Nanobody mutations against a Crp/Fnr family regulator

The starting design is a 119-residue nanobody set against a Crp/Fnr family transcriptional regulator from Micrococcales. All structures are models, and every verdict on binding comes from a calculation on the modelled interface, not from an experiment.

Target: MDDVTALLAQARADVTAQSTATVAQRVATTLLRLAEKFGQDSSSGATLIQLPLSRTDLAGMTGSTPESVSRVMSQLRKDGIIDSGRRWTAILDGDRLLATVAASA

Starting nanobody: EVQLVESGGGVVQPGGSLRLSCAASGSISNIITMAWYRQAPGKQRELVALIHRSGATVSADSVKGRFTISRVNAKDTVYLQMNSLRPEDTALYYCYMRQQRPGGEVDYWGQGTLVTVSS

Co-folded model of the target and the binder:
């Protein structure tokens, strides 16, 4: 009883936090989660996610549009925080990506 | 106008080493990323390793610990040191560079250099 209630409360808090976050914060959070689950760390501290993630896939994961995700991803690439290609995404600077999650609107 | 030229491919026994080199035929300013990709017969082309202008590097899991990408600063040259080679590393290896230009990014691809690992 208490375990199920706690799990439901945590899931609701997660959805609420995601609902008030900017698209940039939601994308950064999603990339960090994917890196934790599927990422391959390098000696330089960068992490490679070898998944074929379309902008449509990321939009679905973040509750946003492909256009908004594309703008966020382009800015992260321009800033040198990530890089990406067909079938892969690299987190080049995890600390700066985490800072994107922490930034408030 | 600018072409990428790979070299260093060849035939090697399992456990052997090769060093691939790639140079641009001219100068490419503002290179964002240099990388090596490979394509085995019947497979899709896959990223092997990349080096970003920030100095960050990443490698595919299948080559982690065995292959090292590097570049020479102030030159448009990228290397792939391939150690502990396995038959499954047999592929056509392509050099890749991405340039930042006004108005967008430009991709450059080499023609590929063949690496064959067989006993």
């Amino acid at each position: 009883m208490d375990d199920v209630t706690a799990l439901l409360a945590q899931a609701r808090a997660d959805v609420t936090a995601q609902s008030t976050a900017t698209v940039a914060q939601r994308v950064a959070t999603t990339l960090l989660r994917l890196a934790e689950k599927f990422g391959q760390d390098s000696s330089s501290g960068a992490t490679l996610i070898q998944l074929p993630l379309s902008r449509t896939d990321l939009a679905g994961m973040t509750g946003s549009t492909p256009e908004s995700v594309s703008r966020v991803m382009s800015q992260l690439r321009k800033d040198g925080i990530i890089d990406s290609g067909r079938r892969w995404t690299a987190i080049l600077d995890g600390d700066r990506l985490l800072a994107t999650v922490a930034a408030s609107a | 106008e600018v072409q990428l030229v790979e070299s260093g491919g060849g035939v090697v026994q399992p456990g052997g080493s090769l060093r691939l080199s790639c140079a641009a035929s001219g100068s490419i300013s503002n290179i964002i990323t240099m990388a090596w990709y490979r394509q085995a017969p019947g497979k899709q082309r896959e990223l092997v390793a990349l080096i970003h202008r920030s100095g960050a590097t990443v490698s595919a899991d299948s080559v982690k610990g065995r292959f090292t990408i590097s570049r020479v600063n102030a030159k448009d040259t990228v290397y792939l040191q391939m150690n502990s080679l396995r038959p499954e590393d047999t592929a056509l290896y392509y050099c890749y560079m991405r340039q930042q230009r006004p108005g967008g990014e430009v991709d450059y691809w080499g023609q590929g250099t063949l690496v064959t690992v067989s006993s």

Residues are numbered sequentially along each chain, without an antibody numbering scheme. The nanobody's CDR2 and nearby framework lie across the target's strands, touching A46, L48, W88 and A90, along with L92 in a loop. Framework residues Y37 and Q44 hydrogen-bond to target W88 and R87, while D61 and K64 reach target Q40 and D41. In CDR1, T33 hydrogen-bonds to target D83. In CDR3, R98 forms a salt bridge with that same aspartate but lies near the like charge of target R77, a helix residue that pairs with the nanobody's E105.

Each candidate mutates the current lead and is compared with it, beginning with the starting design.

S59 in CDR2 only grazes target Q40 and L48. What does S59L do?

Prediction: The candidate ranks worse and is set aside. Leucine brushes Q40, S42 and L48, while its nanobody neighbour V58 loses contact with target A46 and A90. In this setting, the added bulk seems to disturb nearby packing without finding a hold of its own.

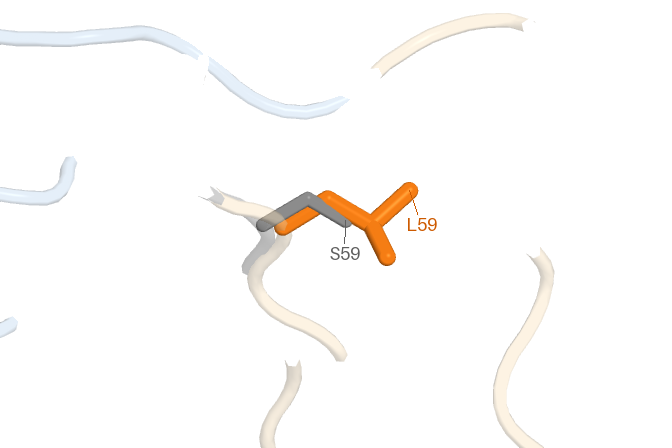
S59L is shown with the old side chain in gray and the new in orange; target residues are blue in the close-ups, though none is near enough to appear here. Dashes in these pictures mark polar contacts in a single prediction; the text goes by what most predictions agree on, which may be fewer bonds.

V58 in CDR2 rests against target A46, L48 and A90. How does V58I fare?

Prediction: It ranks far worse, and the lead stays. The model cannot place this nanobody reliably, so no new contacts can be read. Isoleucine is just one carbon larger, which suggests a close fit against these strands.

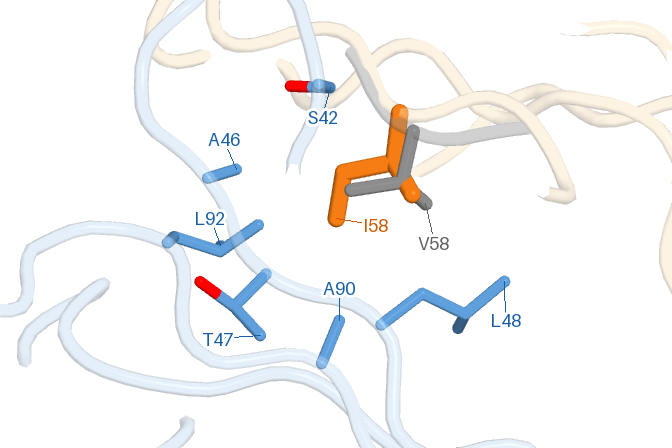
V58I is shown with target S42, A46, T47, L48, A90 and L92.

L50 in CDR2 lies against target W88. What follows from L50T?

Prediction: Binding is predicted to improve, and this becomes the current lead. Threonine still touches W88. Elsewhere, nanobody H52 and R53 gain hydrogen bonds to the backbone of target R77 and K78, and T33 fits against D83. Nanobody L47 leaves target L48, V58 leaves A46, and T57 loses its backbone bond to S42. The smaller side chain may let the nanobody settle toward the helix.

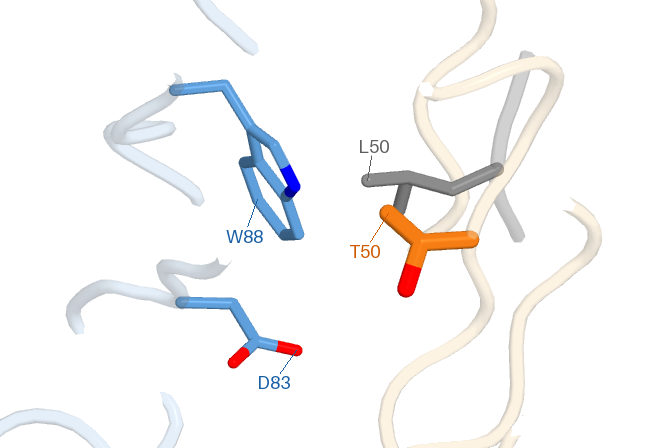
L50T is shown with target D83 and W88.

E105 in CDR3 forms a salt bridge with target R77. What is the effect of E105G?

Prediction: The mutation is predicted to impair binding greatly and is dropped. No dependable docking emerges. Glycine removes the negative charge, which probably both holds R77 and offsets its repulsion with the nanobody's R98.

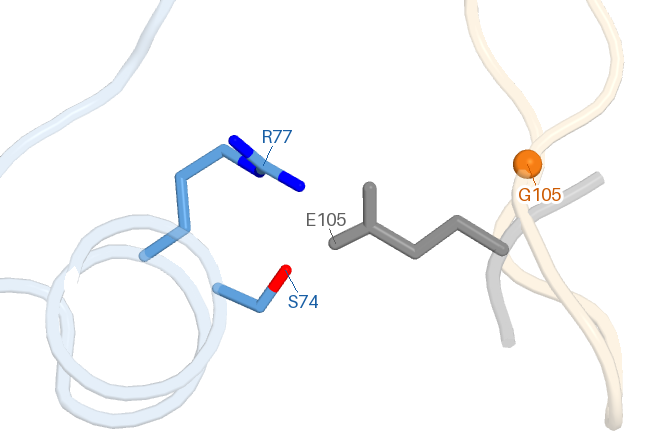
E105G is shown with target S74 and R77.

H52 in CDR2 hydrogen-bonds to the backbone of target R77 and touches G80, D83 and L92. How does H52T compare?

Prediction: This candidate ranks far worse, with no trustworthy placement, so histidine stays. Threonine can form hydrogen bonds, but it is probably too short to reach that backbone or cover the surface the ring covers.

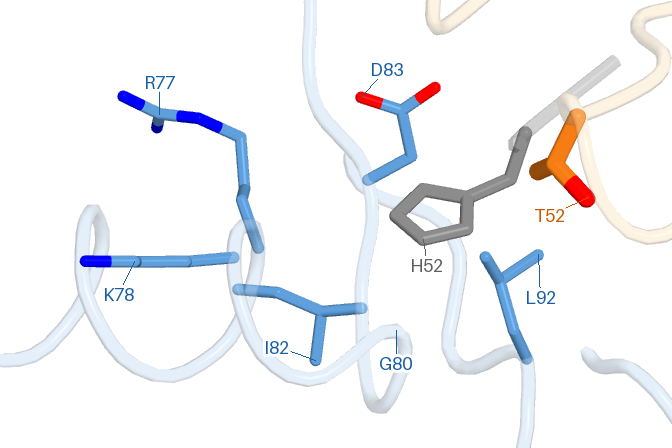
H52T is shown with target R77, K78, G80, I82, D83 and L92.

T33 in CDR1 sits against target D83 and hydrogen-bonds to it. What happens with T33V?

Prediction: The ranking is far worse, the complex becomes uncertain, and the lead is unchanged. Valine has nearly threonine's shape but a methyl in place of the hydroxyl. That points to the hydrogen bond as important, since a nonpolar group offers a carboxylate no partner.

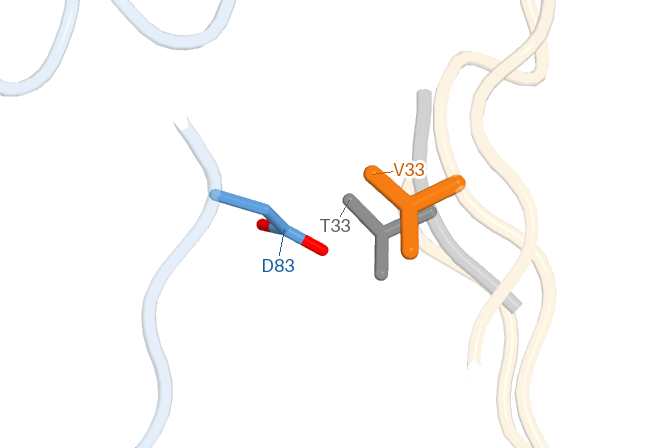
T33V is shown with target D83.

Nanobody E105 still pairs with target R77. What does E105Y do there?

Prediction: It ranks far worse and is discarded, with the binding geometry left unresolved. Tyrosine offers a hydroxyl and a ring that could stack against arginine, but these apparently cannot replace the negative charge.

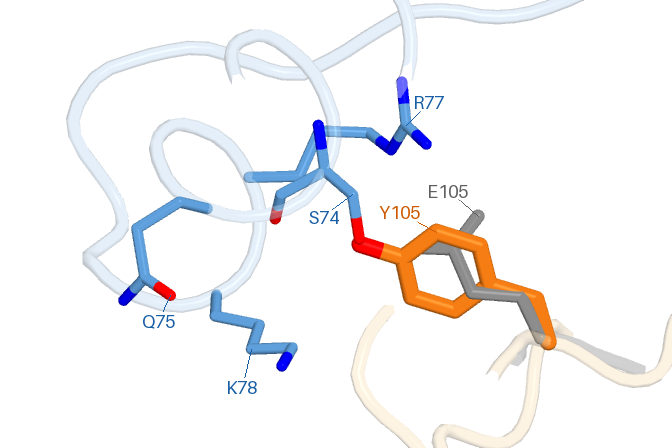
The E105Y variant is laid onto the earlier design's pose, with target S74, Q75, R77 and K78.

Nanobody T33 meets target D83 through both packing and a hydrogen bond. How does T33S fare?

Prediction: The candidate ranks better and takes the lead, carrying L50T with it. Serine keeps the bond to D83, and nanobody T50 now bonds to that aspartate too. In CDR3, R98 settles against target R77 and E105 gains a hydrogen bond to target S74. Keeping the hydroxyl while shedding the methyl may give these polar groups room to align.

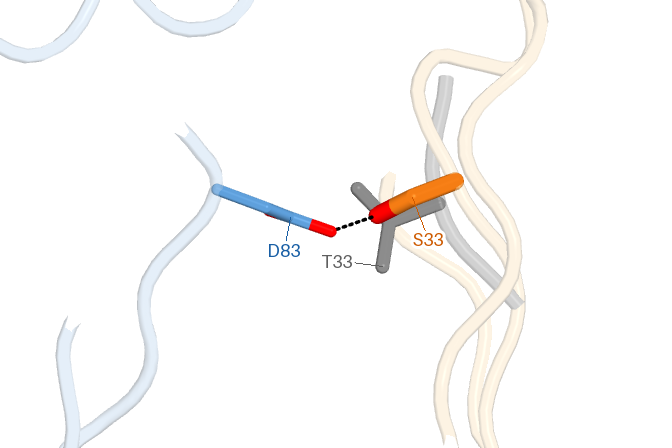
T33S is shown with target D83.

A56 in CDR2 touches target L92. What comes of A56S?

Prediction: The ranking is about the same, so alanine remains. Serine touches L92 as well, and its hydroxyl finds no partner on the target. Either small side chain appears to serve.

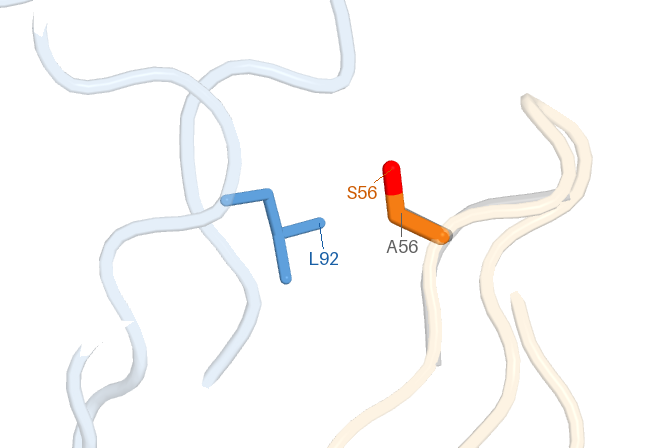
A56S is shown with target L92.

S54 in CDR2 has no consistent contact with the target. What does S54N bring?

Prediction: Predicted binding is essentially unchanged, and the lead stands. Asparagine hydrogen-bonds to the backbone of target G80, in a loop. An exposed bond like this may only replace one made with water.

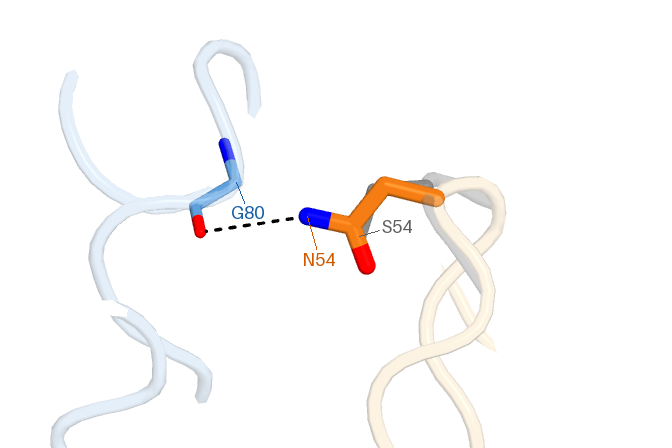
S54N is shown with target G80.

In the lead carrying T33S and L50T, nanobody V58 contacts target L48 and A90. How does V58I fare in this setting?

Prediction: It ranks worse, so valine stays. This time the complex can be modelled, and isoleucine touches S42, A46 and T47 as well as L48 and A90. The wider contact may reflect crowding, which would fit the setback on the starting design too.

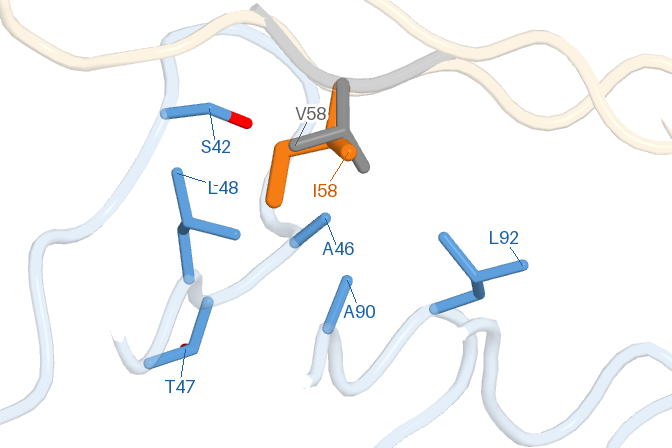
V58I is shown with target S42, A46, T47, L48, A90 and L92.

I32 in CDR1 leans on target R77. What is the effect of I32V?

Prediction: Valine is predicted to impair binding and is not kept. It still touches R77, but nanobody E105 loses its hydrogen bond to target S74. The shorter side chain may give less support to this arrangement along the helix.

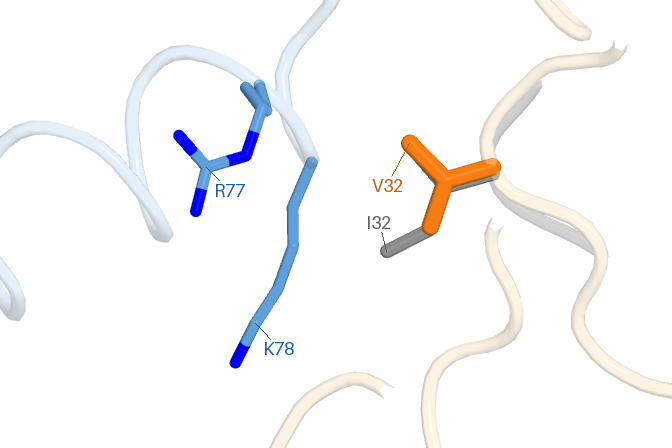
I32V is shown with target R77 and K78.

With nanobody I32 still against target R77, what does I32L do?

Prediction: The candidate ranks about level with the lead, which keeps isoleucine. Leucine contacts the neighbouring K78 instead. Taken with valine, this suggests that side-chain size matters more here than branching, with the hydrocarbon stretch of either basic residue serving as a partner.

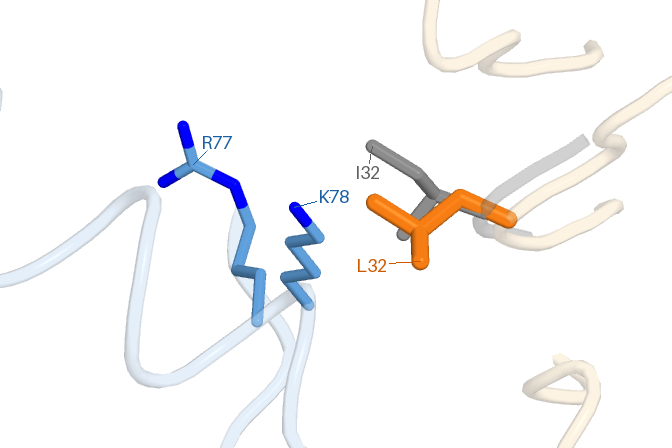
I32L is shown with target R77 and K78.

R53 in CDR2 hydrogen-bonds to the backbone of target K78. How does R53K compare?

Prediction: There is little change in rank, and arginine is retained. Lysine makes the same backbone bond, so either long, positively charged donor seems adequate.

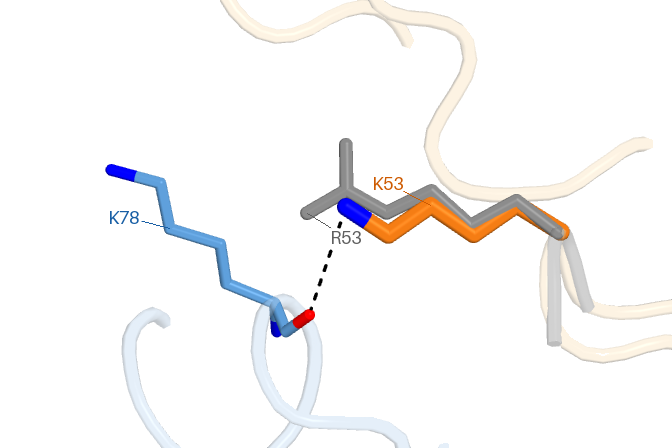
R53K is shown with target K78.

Nanobody E105 now hydrogen-bonds to target S74 as well as pairing with R77. What happens with E105Y on this lead?

Prediction: Once more it ranks far worse and is dropped, with no credible bound arrangement. Every replacement tried here removes the carboxylate, so its loss is a likelier common cause than side-chain size.

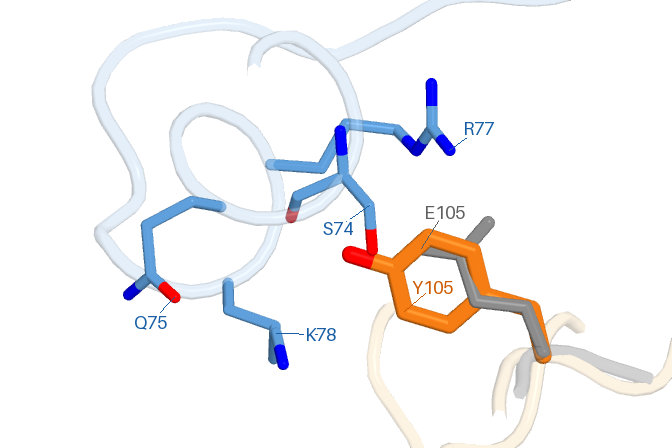
The E105Y variant is laid onto the earlier design's pose, with target S74, Q75, R77 and K78.

In the current lead, nanobody S59 makes only glancing contact with target L48. What does S59L do here?

Prediction: It is predicted to improve binding and becomes the lead. Leucine lies against target S43, and its backbone hydrogen-bonds to S42. Nearby, nanobody T57 gains backbone and side-chain bonds to S43 and a side-chain bond to S44. The same mutation ranked worse on the starting design, so L50T, T33S or both may have repositioned this segment to suit leucine.

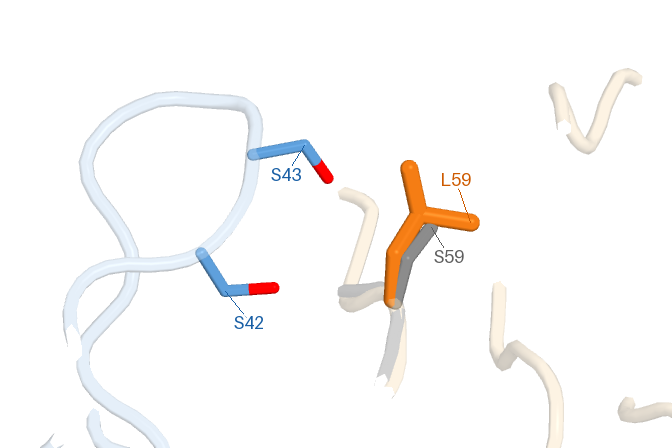
S59L is shown with target S42 and S43.

With L59 in place, nanobody S54 still lacks a lasting target contact. How does S54N fare?

Prediction: The ranking again hardly moves, and serine stays. Asparagine makes the same bond to the backbone of target G80, so a repeatable new contact need not improve predicted binding.

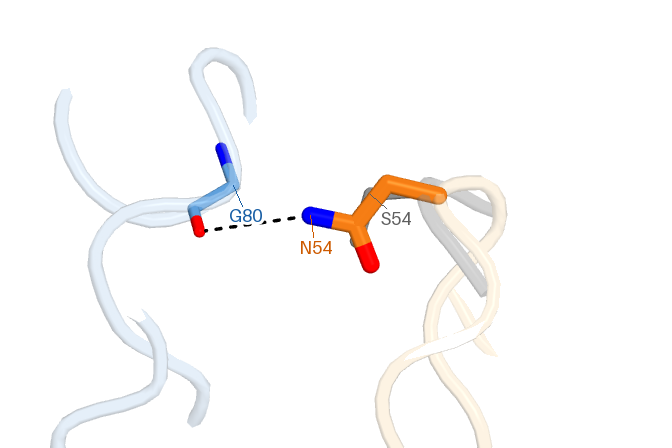
S54N is shown with target G80.

The best design overall carries T33S, L50T and S59L. It ranks far better than the start, and its interface is predicted with confidence.

Final nanobody: EVQLVESGGGVVQPGGSLRLSCAASGSISNIISMAWYRQAPGKQRELVATIHRSGATVLADSVKGRFTISRVNAKDTVYLQMNSLRPEDTALYYCYMRQQRPGGEVDYWGQGTLVTVSS

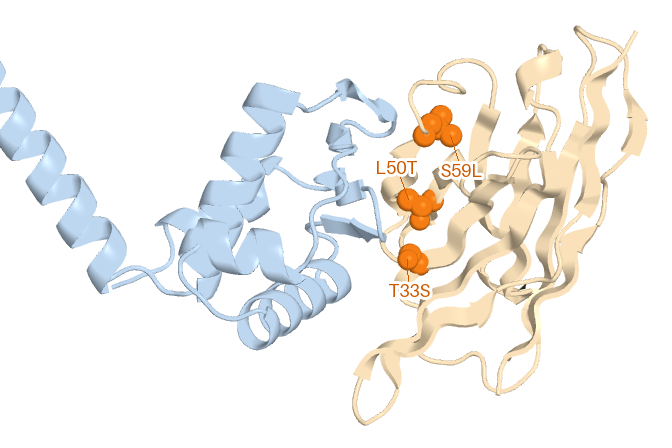
The final complex is shown with the target in pale blue, the nanobody in pale orange and the side chains that differ from the start as orange spheres.

Around target D83, the predictions favor small hydroxyl side chains, with serine at nanobody position 33 and threonine at 50, alongside the salt bridge from R98. Along the target's helix, they favor glutamate at nanobody position 105 for R77 and S74, histidine at 52 for the R77 backbone, and isoleucine or leucine at 32. Either arginine or lysine at 53 can serve the K78 backbone.

Across the target's strands, they favor valine at nanobody position 58 against L48 and A90. Leucine at 59 joins T57 in holding target S42 to S44, but is favored only in the design that already has S33 and T50. The framework contacts with target Q40, D41, R87 and W88 persist, though the residues making them go untested. Nanobody positions 54 and 56 tolerate the modest changes tried.

The predictions argue against removing the charge at nanobody position 105 or the hydroxyl at 33, shortening the side chain at 52 or 32, and enlarging the one at 58.